Q: The target is non-specific lipid-transfer protein 2 from kiwifruit, Actinidia deliciosa. Its sequence is: TVSCGQVDTALTPCLTYLTKGGTPSTQCCSGVRSLKSMTGTKVPDRQAACNCLKQAAARYQGIKDAAAALSQKCGVQLSVPISRSTDCSKIS

The starting binder is an antibody Fv, numbered sequentially along each chain: VH: EVQLVQSGAEVKKPGSSVKVSCKASGYTSDLYDTSWVRQAPGQGLEWMGEIVPILDAIYYAQKFQGRVTITADESTSTAYMELSSLRSEDTAVYYCARDPPKRLIHGGYWGQGTLVTVSS VL: NFMLTQPHSVSESPGKTVTISCTRSSGSIDYNFVQWYQQRPGSAPTTVIYRNKNRPSGVPDRFSGSIDSSSNSASLTISGLKTEDEADYYCQSYDSDLYAEVFGGGTKLTVL

A model of the two together, with the target as the first chain:
């Protein structure tokens, strides 16, 4: 199953974008694509990733606007939101 | 709470080098981005460079490229800035600034400053 | 490569409101976040605004930050001015092409 270490590693290259703005780096967008891969077809993996993203969003106060734009700016459609308010038990 | 403690003031001769340290105390188990900023007497803030450990990257302001070396020792939570070939116009207070990596607060903590005086 | 331009000085009376501008010379002000630092004489800078409008813990809510896309500028507004607000104020942003922080020239606020 997906671990929070894997999720954190995938998003680590995005910290510059999340804190400084601008365009996400190539490394950051590769990390977002890795998140998409981790959330493939298995519901338990999507729920695990959702919980990890929720924890990450809670730790990083004030990144909501930048995080919301991240998938769009990288051209990646994520099935699991980067949001601390998500009810991860309802992810299918 | 994180406190950044810098090494003490130094008096240097032209042509020499100075190495300023910046040690995080208290809550220090995580990797931190560290920026170095200097301020000449009566002048504004001037960015010198930044080390970003998570990206294994070091960035330098073009003005200082070739004279400045920024390093970090994660085992002691200490960052270093070394400026070589010192000139009188390098007289300034040198500051480090760090963001906690998981808090994402840019410029969140500043060291107390290190006065470097370059005189013959 | 861009510069951030601030007025050299501003002054205002206690209890009043002052606004310090920070204009970006090229590229959009909206592209990168703007921080504001306060520096009292003889002291290290401290952060009063980060990511355009957020206040660190301990900074009074009379400090506010804003962005004006039409003038390509950021502003620091201090309401209810107190004599302790007398300081130098610097805006700062990031040049994503150079991977470099950019500081404004600083504004000396005098409270008379």
């Amino acid at each position: 199953t997906v671990s929070c270490g894997q999720v954190d590693t995938a998003l680590t290259p995005c910290l510059t974008y999340l804190t400084k703005g601008g365009t996400p780096s190539t490394q950051c967008c590769s990390g977002v694509r890795s998140l998409k891969s981790m959330t493939g077809t298995k519901v338990p993996d999507r729920q695990a990733a959702c919980n990890c993203l929720k924890q990450a969003a809670a730790r990083y106060q004030g990144i909501k606007d930048a995080a919301a734009a991240l998938s769009q700016k990288c051209g990646v459609q994520l099935s699991v939101p980067i949001s601390r308010s998500t009810d991860c038990s309802k992810i299918s | 709470e994180v406190q950044l403690v810098q090494s003490g003031a130094e008096v240097k001769k032209p042509g020499s080098s100075v190495k300023v340290s910046c040690k995080a105390s208290g809550y220090t188990s995580d990797l931190y981005d560290t920026s170095w900023v200097r301020q000449a007497p009566g002048q504004g803030l001037e960015w010198m460079g930044e080390i970003v450990p998570i990206l294994d990257a070091i960035y330098y302001a073009q003005k200082f490229q070739g004279r400045v070396t920024i390093t970090a020792d994660e085992s002691t939570s200490t960052a270093y800035m070394e400026l070589s070939s010192l000139r009188s116009e390098d007289t300034a207070v040198y500051y480090c600034a760090r963001d906690p990596p998981k808090r994402l607060i840019h410029g969140g903590y500043w060291g107390q400053g290190t006065l470097v005086t370059v005189s013959s | 490569n861009f510069m951030l331009t601030q007025p050299h000085s501003v002054s205002e009376s206690p209890g009043k409101t002052v606004t310090i501008s920070c204009t970006r010379s090229s590229g959009s002000i909206d592209y990168n976040f703007v921080q504001w630092y306060q520096q009292r004489p003889g002291s290290a800078p401290t952060t009063v605004i980060y990511r355009n409008k957020n206040r660190p813990s301990g900074v009074p809510d009379r400090f506010s930050g804003s962005i004006d896309s039409s003038s390509n500028s950021a502003s620091l507004t201090i309401s209810g001015l107190k004599t302790e607000d007398e300081a130098d104020y610097y805006c700062q942003s990031y040049d994503s092409d150079l991977y470099a922080e950019v500081f404004g020239g600083g504004t000396k606020l005098t409270v008379l």

Where is the site?

A: It spans helices and loops around target residues 12–27 and 59–66. Every verdict on binding comes from a computed assessment of a modelled structure, with neither one measured.

Q: How does VL Asn32→Val, in CDR-L1, stack up against the start, which has no reliable pose?

A: Roughly level in predicted binding. It also lacks a reliable pose, so the start remains the incumbent.

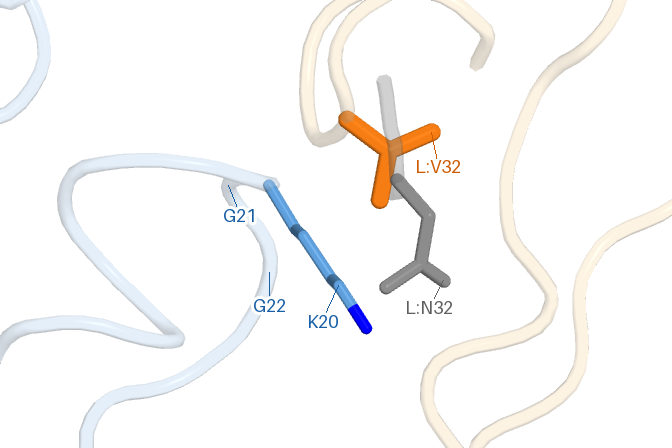
VL Asn32→Val with target Lys20, Gly21 and Gly22; old side chains are gray, new ones orange and target residues blue. Dashes in these pictures mark polar contacts in a single prediction; the discussion ignores those that don't recur across predictions.

Q: Does VH Lys102→Asp/Arg103→Pro in CDR-H3, with VL Tyr31→Ser in CDR-L1, improve binding?

A: No, the prediction is equally poor, with no trustworthy contacts to interpret.

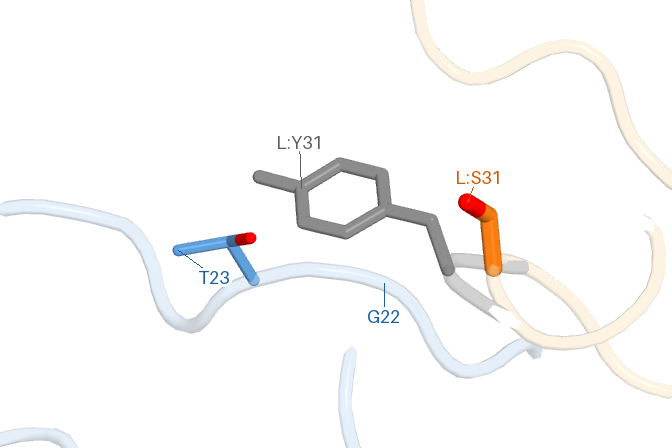
VL Tyr31→Ser with target Gly22 and Thr23.

Q: Would binding be better or worse after VH Asp33→Ala/Pro101→Leu/Lys102→Glu/Gly108→Glu, spanning CDR-H1 and CDR-H3?

A: Far better, as modelled, and this becomes the incumbent. VH Leu101 rests against target Leu15. VH Glu102 lies against target Arg59 and Tyr60, forms a salt bridge with Arg59 and shares a backbone hydrogen bond with Gln61. VH Ala33 and Glu108 make no consistent contact. Reversing the charge beside an arginine plausibly helps, but the four substitutions share the credit.

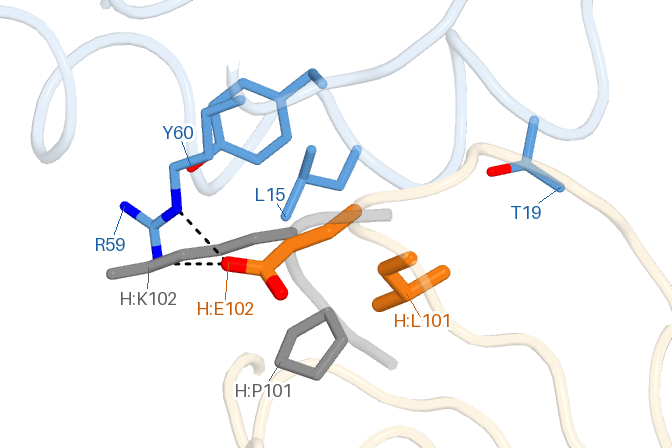
VH Lys102→Glu/Pro101→Leu with target Leu15, Thr19, Arg59 and Tyr60.

Q: How does VH Glu102→Phe, replacing that salt-bridging residue, compare with the incumbent?

A: Far behind in the prediction, with no dependable pose. An aromatic ring probably cannot replace the charge pairing with target Arg59.

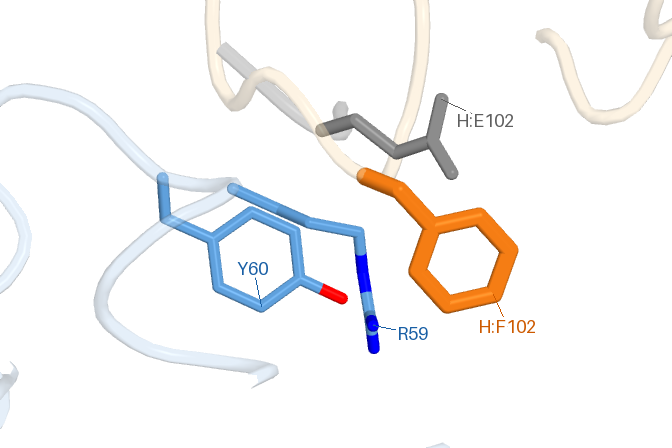
VH Glu102→Phe with target Arg59 and Tyr60.

Q: VH Val52 in CDR-H2 grazes target Thr16, and VL Asn32 hydrogen-bonds to the target's Lys20 backbone. Does VH Val52→Thr/Glu102→Phe with VL Asn32→Tyr help?

A: No, predicted binding is far worse and the pose uncertain. VH Phe102 does that alone, so little can be said of its companions.

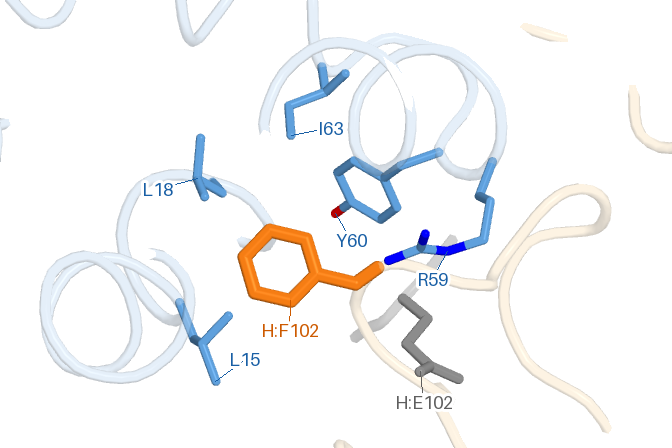
VH Glu102→Phe with target Leu15, Leu18, Arg59, Tyr60 and Ile63.

Q: VH Leu31 in CDR-H1 meets target Tyr60, and VH Arg103 brushes Gln61. VL Tyr31 contacts target Gly22 and hydrogen-bonds to Thr23. Is VH Leu31→Arg/Arg103→Pro/Glu108→Ile with VL Tyr31→Ser better or worse?

A: Worse, by prediction, and the pose moves. VH Arg31 pairs with target Asp8 but sits near the positive Arg59. VH Pro103 meets target Tyr60, while VH Glu102 loses its salt bridge. Disturbed charge pairing may contribute, though no substitution is isolated.

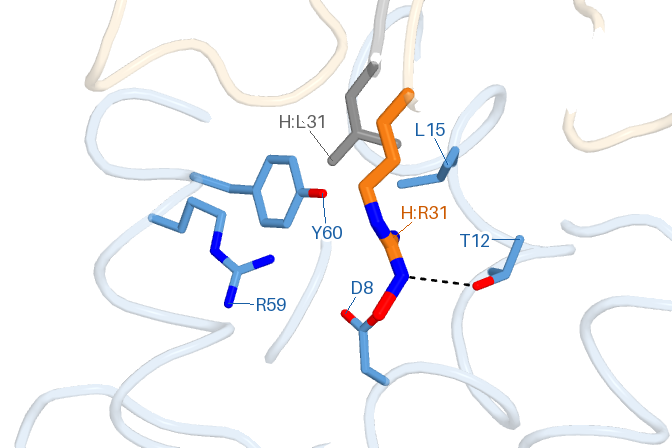
VH Leu31→Arg with target Asp8, Thr12, Leu15, Arg59 and Tyr60.

Q: VL Arg51 in CDR-L2 skims the target around Thr19 and Gln61, as VL Ser96 in CDR-L3 does around Gly22. Where does VH Leu101→Lys/Glu102→Asn with VL Arg51→Gln/Ser96→Gln stand?

A: Probably behind in computed binding. In a shifted pose, VL Gln51 and Gln96 hydrogen-bond to target Thr19 and Thr23, respectively. However, VH Asn102 touches target Arg59 without a salt bridge, and VH Leu104 leaves target Leu18 and Ile63. Those losses may outweigh the new bonds.

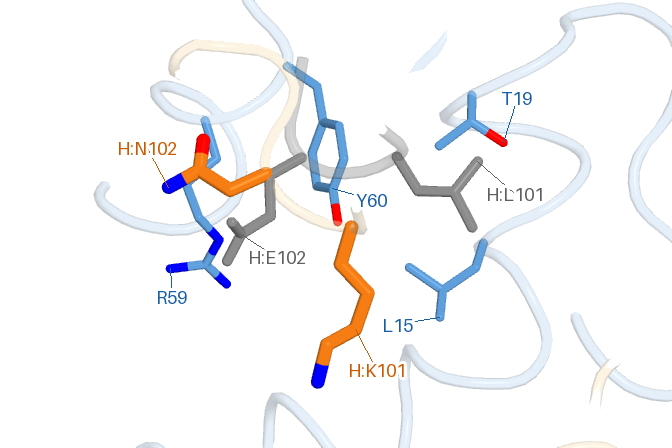
VH Leu101→Lys/Glu102→Asn with target Leu15, Thr19, Arg59 and Tyr60.

Q: Does VH Glu102→Val alone, opposite target Arg59 and Tyr60, improve binding?

A: No, it is predicted to be far worse, without a settled pose. Small and large hydrophobic residues both fare badly, suggesting that charge or polarity matters here.

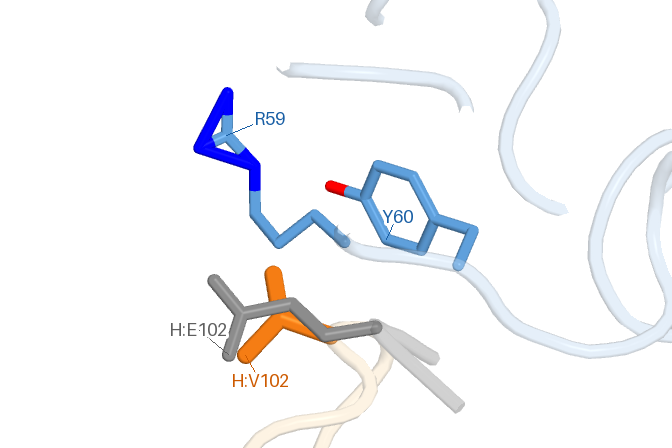
VH Glu102→Val with target Arg59 and Tyr60.

Q: VH Leu104 in CDR-H3 nestles against target Leu18 and Ile63. Would VH Glu102→Asp/Leu104→Tyr with VL Tyr31→Ser bind better or worse?

A: Probably worse, as modelled. VH Tyr104 keeps those partners and adds target Leu15 and Tyr60, but VH Asp102 makes no lasting contact. Aspartate keeps the charge yet, being one carbon shorter, may lack the reach.

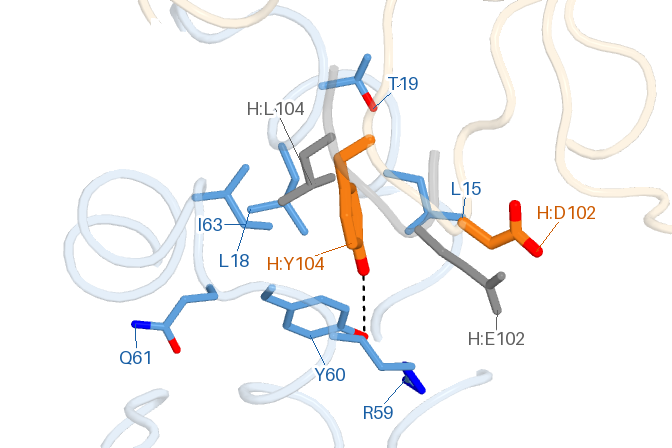
VH Leu104→Tyr/Glu102→Asp with target Leu15, Leu18, Arg59, Tyr60 and Ile63.

Q: VL Phe33 in CDR-L1 covers target Thr19, Lys20 and Gly21. How does VH Glu102→Asp/Leu104→Ile with VL Tyr31→Ser/Phe33→Tyr stack up?

A: Behind the incumbent in predicted binding. VL Tyr33 preserves the ring's contacts, whereas VH Asp102 and Ile104 only graze the target. A looser CDR-H3 is a plausible cause.

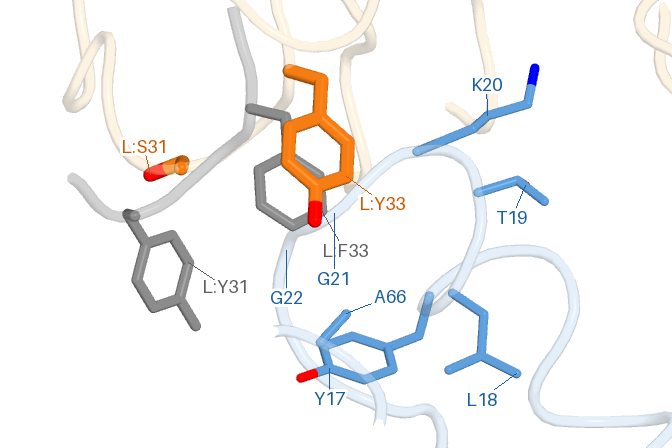
VL Phe33→Tyr/Tyr31→Ser with target Thr19, Lys20, Gly21 and Gly22.

Q: VL Asn32 and Phe33 both hydrogen-bond to the target's Lys20 backbone. Does VL Asn32→His/Phe33→Glu/Arg51→Lys improve matters?

A: No, computed binding is far worse, and no convincing pose emerges. Losing the aromatic packing or the asparagine's bond could explain it, but the three effects cannot be separated.

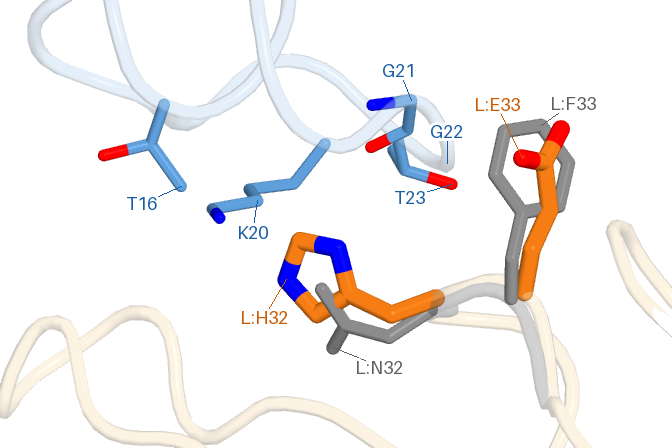
VL Phe33→Glu/Asn32→His, with the old binder overlaid on the new pose, beside target Thr16 and Lys20–Thr23.

Q: VH Ile54 in CDR-H2 leans on target Thr12. Is binding better or worse after VH Ile54→His?

A: Better, the prediction says, making this mutant the incumbent. Histidine keeps the packing and adds a hydrogen bond to the Thr12 backbone. VH Leu31 also reaches target Thr12, while VH Leu55 moves from there to Pro13. A ring that both packs and hydrogen-bonds seems to suit this partly polar helix.

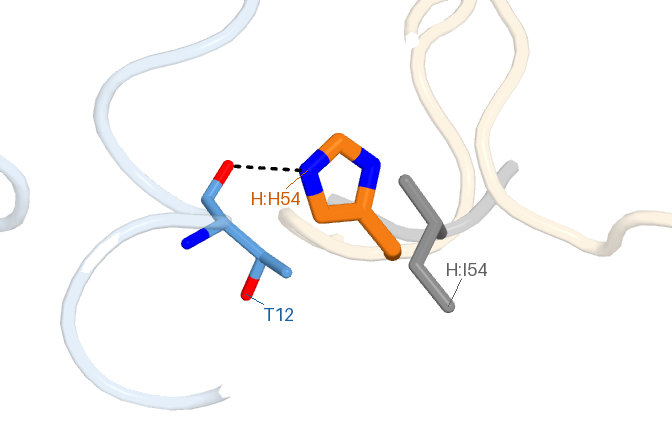
VH Ile54→His with target Thr12.

Q: How does VL Tyr31→Ser compare on its own, given the tyrosine's contacts with target Gly22 and Thr23?

A: Roughly level in modelled binding, so the incumbent stays. Serine loses the packing and the Thr23 bond but keeps a backbone-to-backbone hydrogen bond with Gly22. The ring appears dispensable.

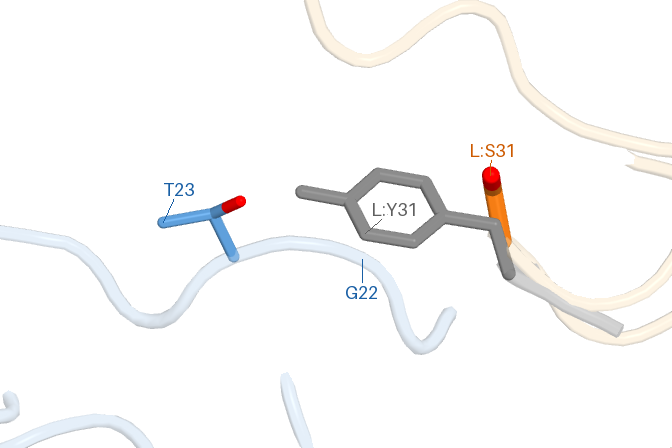
VL Tyr31→Ser with target Gly22 and Thr23.

Q: VH Val52 now sits against target Thr16. Does VH Val52→Phe/Arg103→Pro with VL Tyr31→Ser/Phe33→Tyr improve binding?

A: No, the prediction is far worse. The binder shifts, VH Phe52 meets target Lys20, VH His54 loses its Thr12 hydrogen bond, and VH Leu31 leaves target Thr12 and Leu15. Disruption along this helix may be responsible.

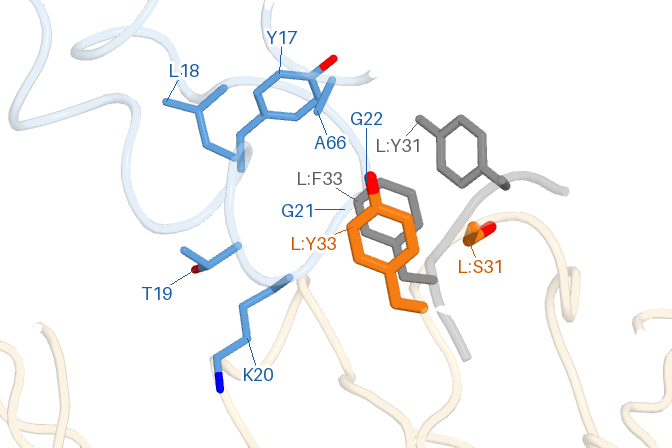
VL Phe33→Tyr/Tyr31→Ser with target Tyr17–Gly22 and Ala66.

Q: And VH Val52→Phe alone, beside target Thr16: better or worse?

A: Worse, as computed. The ring touches target Thr16 and Lys20, but the same VH His54 and Leu31 contacts disappear, suggesting that its bulk displaces its neighbours. The previous mutant's larger drop apparently involves its other substitutions too.

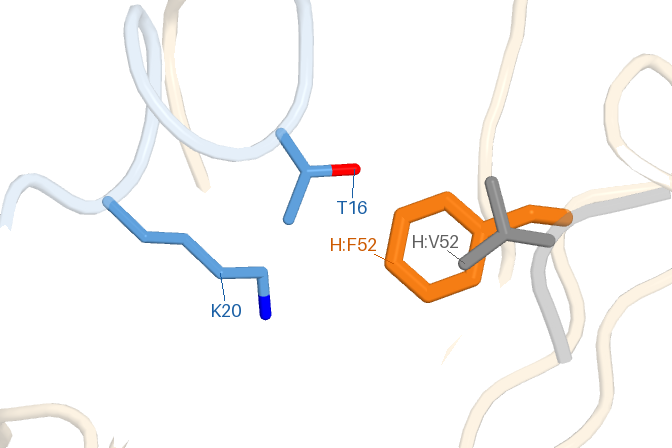
VH Val52→Phe with target Thr16 and Lys20.

Q: Neither VH Pro100 in CDR-H3 nor VL Glu101 in CDR-L3 consistently touches the target. Where does VH Pro100→Asp with VL Tyr31→Ser/Glu101→Asp stand?

A: Ahead in predicted binding, and it becomes the incumbent. VH Asp100 makes no stable contact, and VL Asp101 merely brushes target Lys20. VH His54 trades its Thr12 hydrogen bond for bonding to target Thr16 and packing against Leu15, while VL Asn32 gains a bond to the target's Gly21 backbone. Since VL Ser31 alone is neutral, the aspartates may help indirectly; their own contacts do not explain the gain.

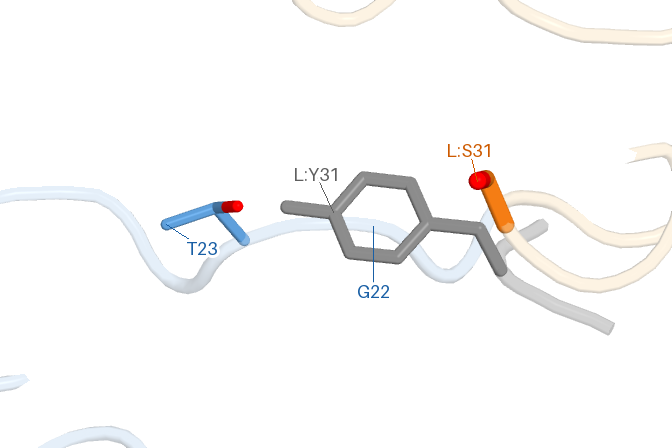
VL Tyr31→Ser with target Gly22 and Thr23.

Q: Does VH His54→Asp, replacing the ring against target Thr12, Leu15 and Thr16, improve binding?

A: No, binding is expected to be worse. Aspartate makes no persistent contact, and VH Leu55 leaves target Pro13 for Thr12. The short, charged side chain probably cannot pack as histidine or isoleucine does.

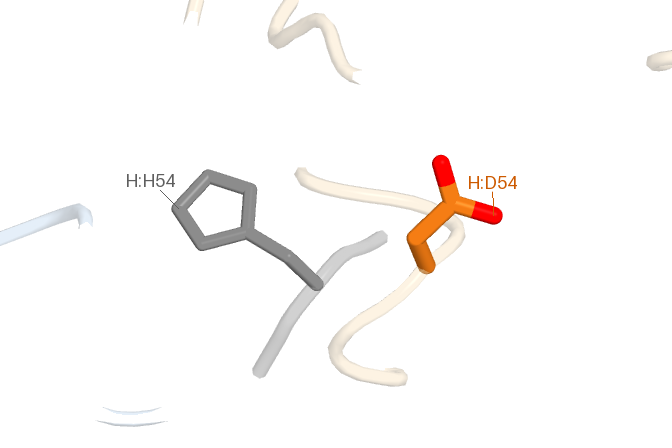
VH His54→Asp, with the old binder overlaid on the new pose and no target residue near enough to draw.

Q: Which design is best overall?

A: The one carrying VH Asp33→Ala/Ile54→His/Pro100→Asp/Pro101→Leu/Lys102→Glu/Gly108→Glu and VL Tyr31→Ser/Glu101→Asp. It has a confidently modelled interface and is predicted to bind far better than the start. Its sequence is: VH: EVQLVQSGAEVKKPGSSVKVSCKASGYTSDLYATSWVRQAPGQGLEWMGEIVPHLDAIYYAQKFQGRVTITADESTSTAYMELSSLRSEDTAVYYCARDDLERLIHGEYWGQGTLVTVSS VL: NFMLTQPHSVSESPGKTVTISCTRSSGSIDSNFVQWYQQRPGSAPTTVIYRNKNRPSGVPDRFSGSIDSSSNSASLTISGLKTEDEADYYCQSYDSDLYADVFGGGTKLTVL

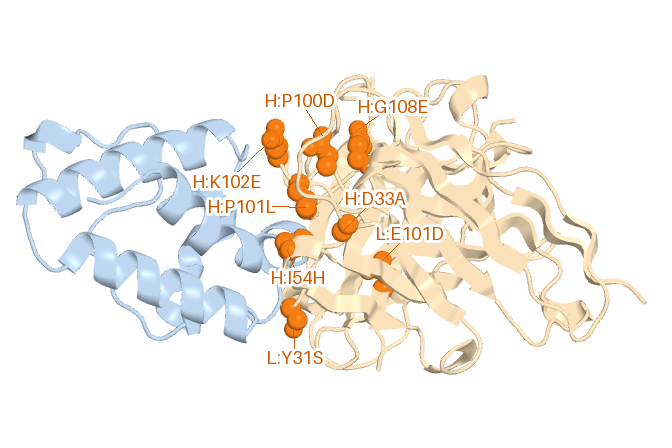
The final complex, with the target pale blue, the binder pale orange and side chains differing from the start as orange spheres.

Q: What does this target want from a binder?

A: The predictions favor acidic partners for its positive residues: VH Glu102 and Asp30 for target Arg59, and VH Glu50 for target Lys20. They favor VH His54 for packing and hydrogen bonding along the target's Thr12–Thr16 stretch, with VH leucines 31, 55, 101 and 104 covering target Pro13, Leu15, Leu18 and Ile63. VL Asn32 and aromatic Phe33 hold the target around Lys20, while VL position 31 can be small. Of these interface residues, VH Glu102 and His54 have the firmest support from single substitutions.

The predictions disfavor hydrophobic residues at VH 102, bulky phenylalanine at VH 52 and aspartate at VH 54. Less certainly, they argue against shortening VH Glu102 or placing a positive charge beside target Arg59.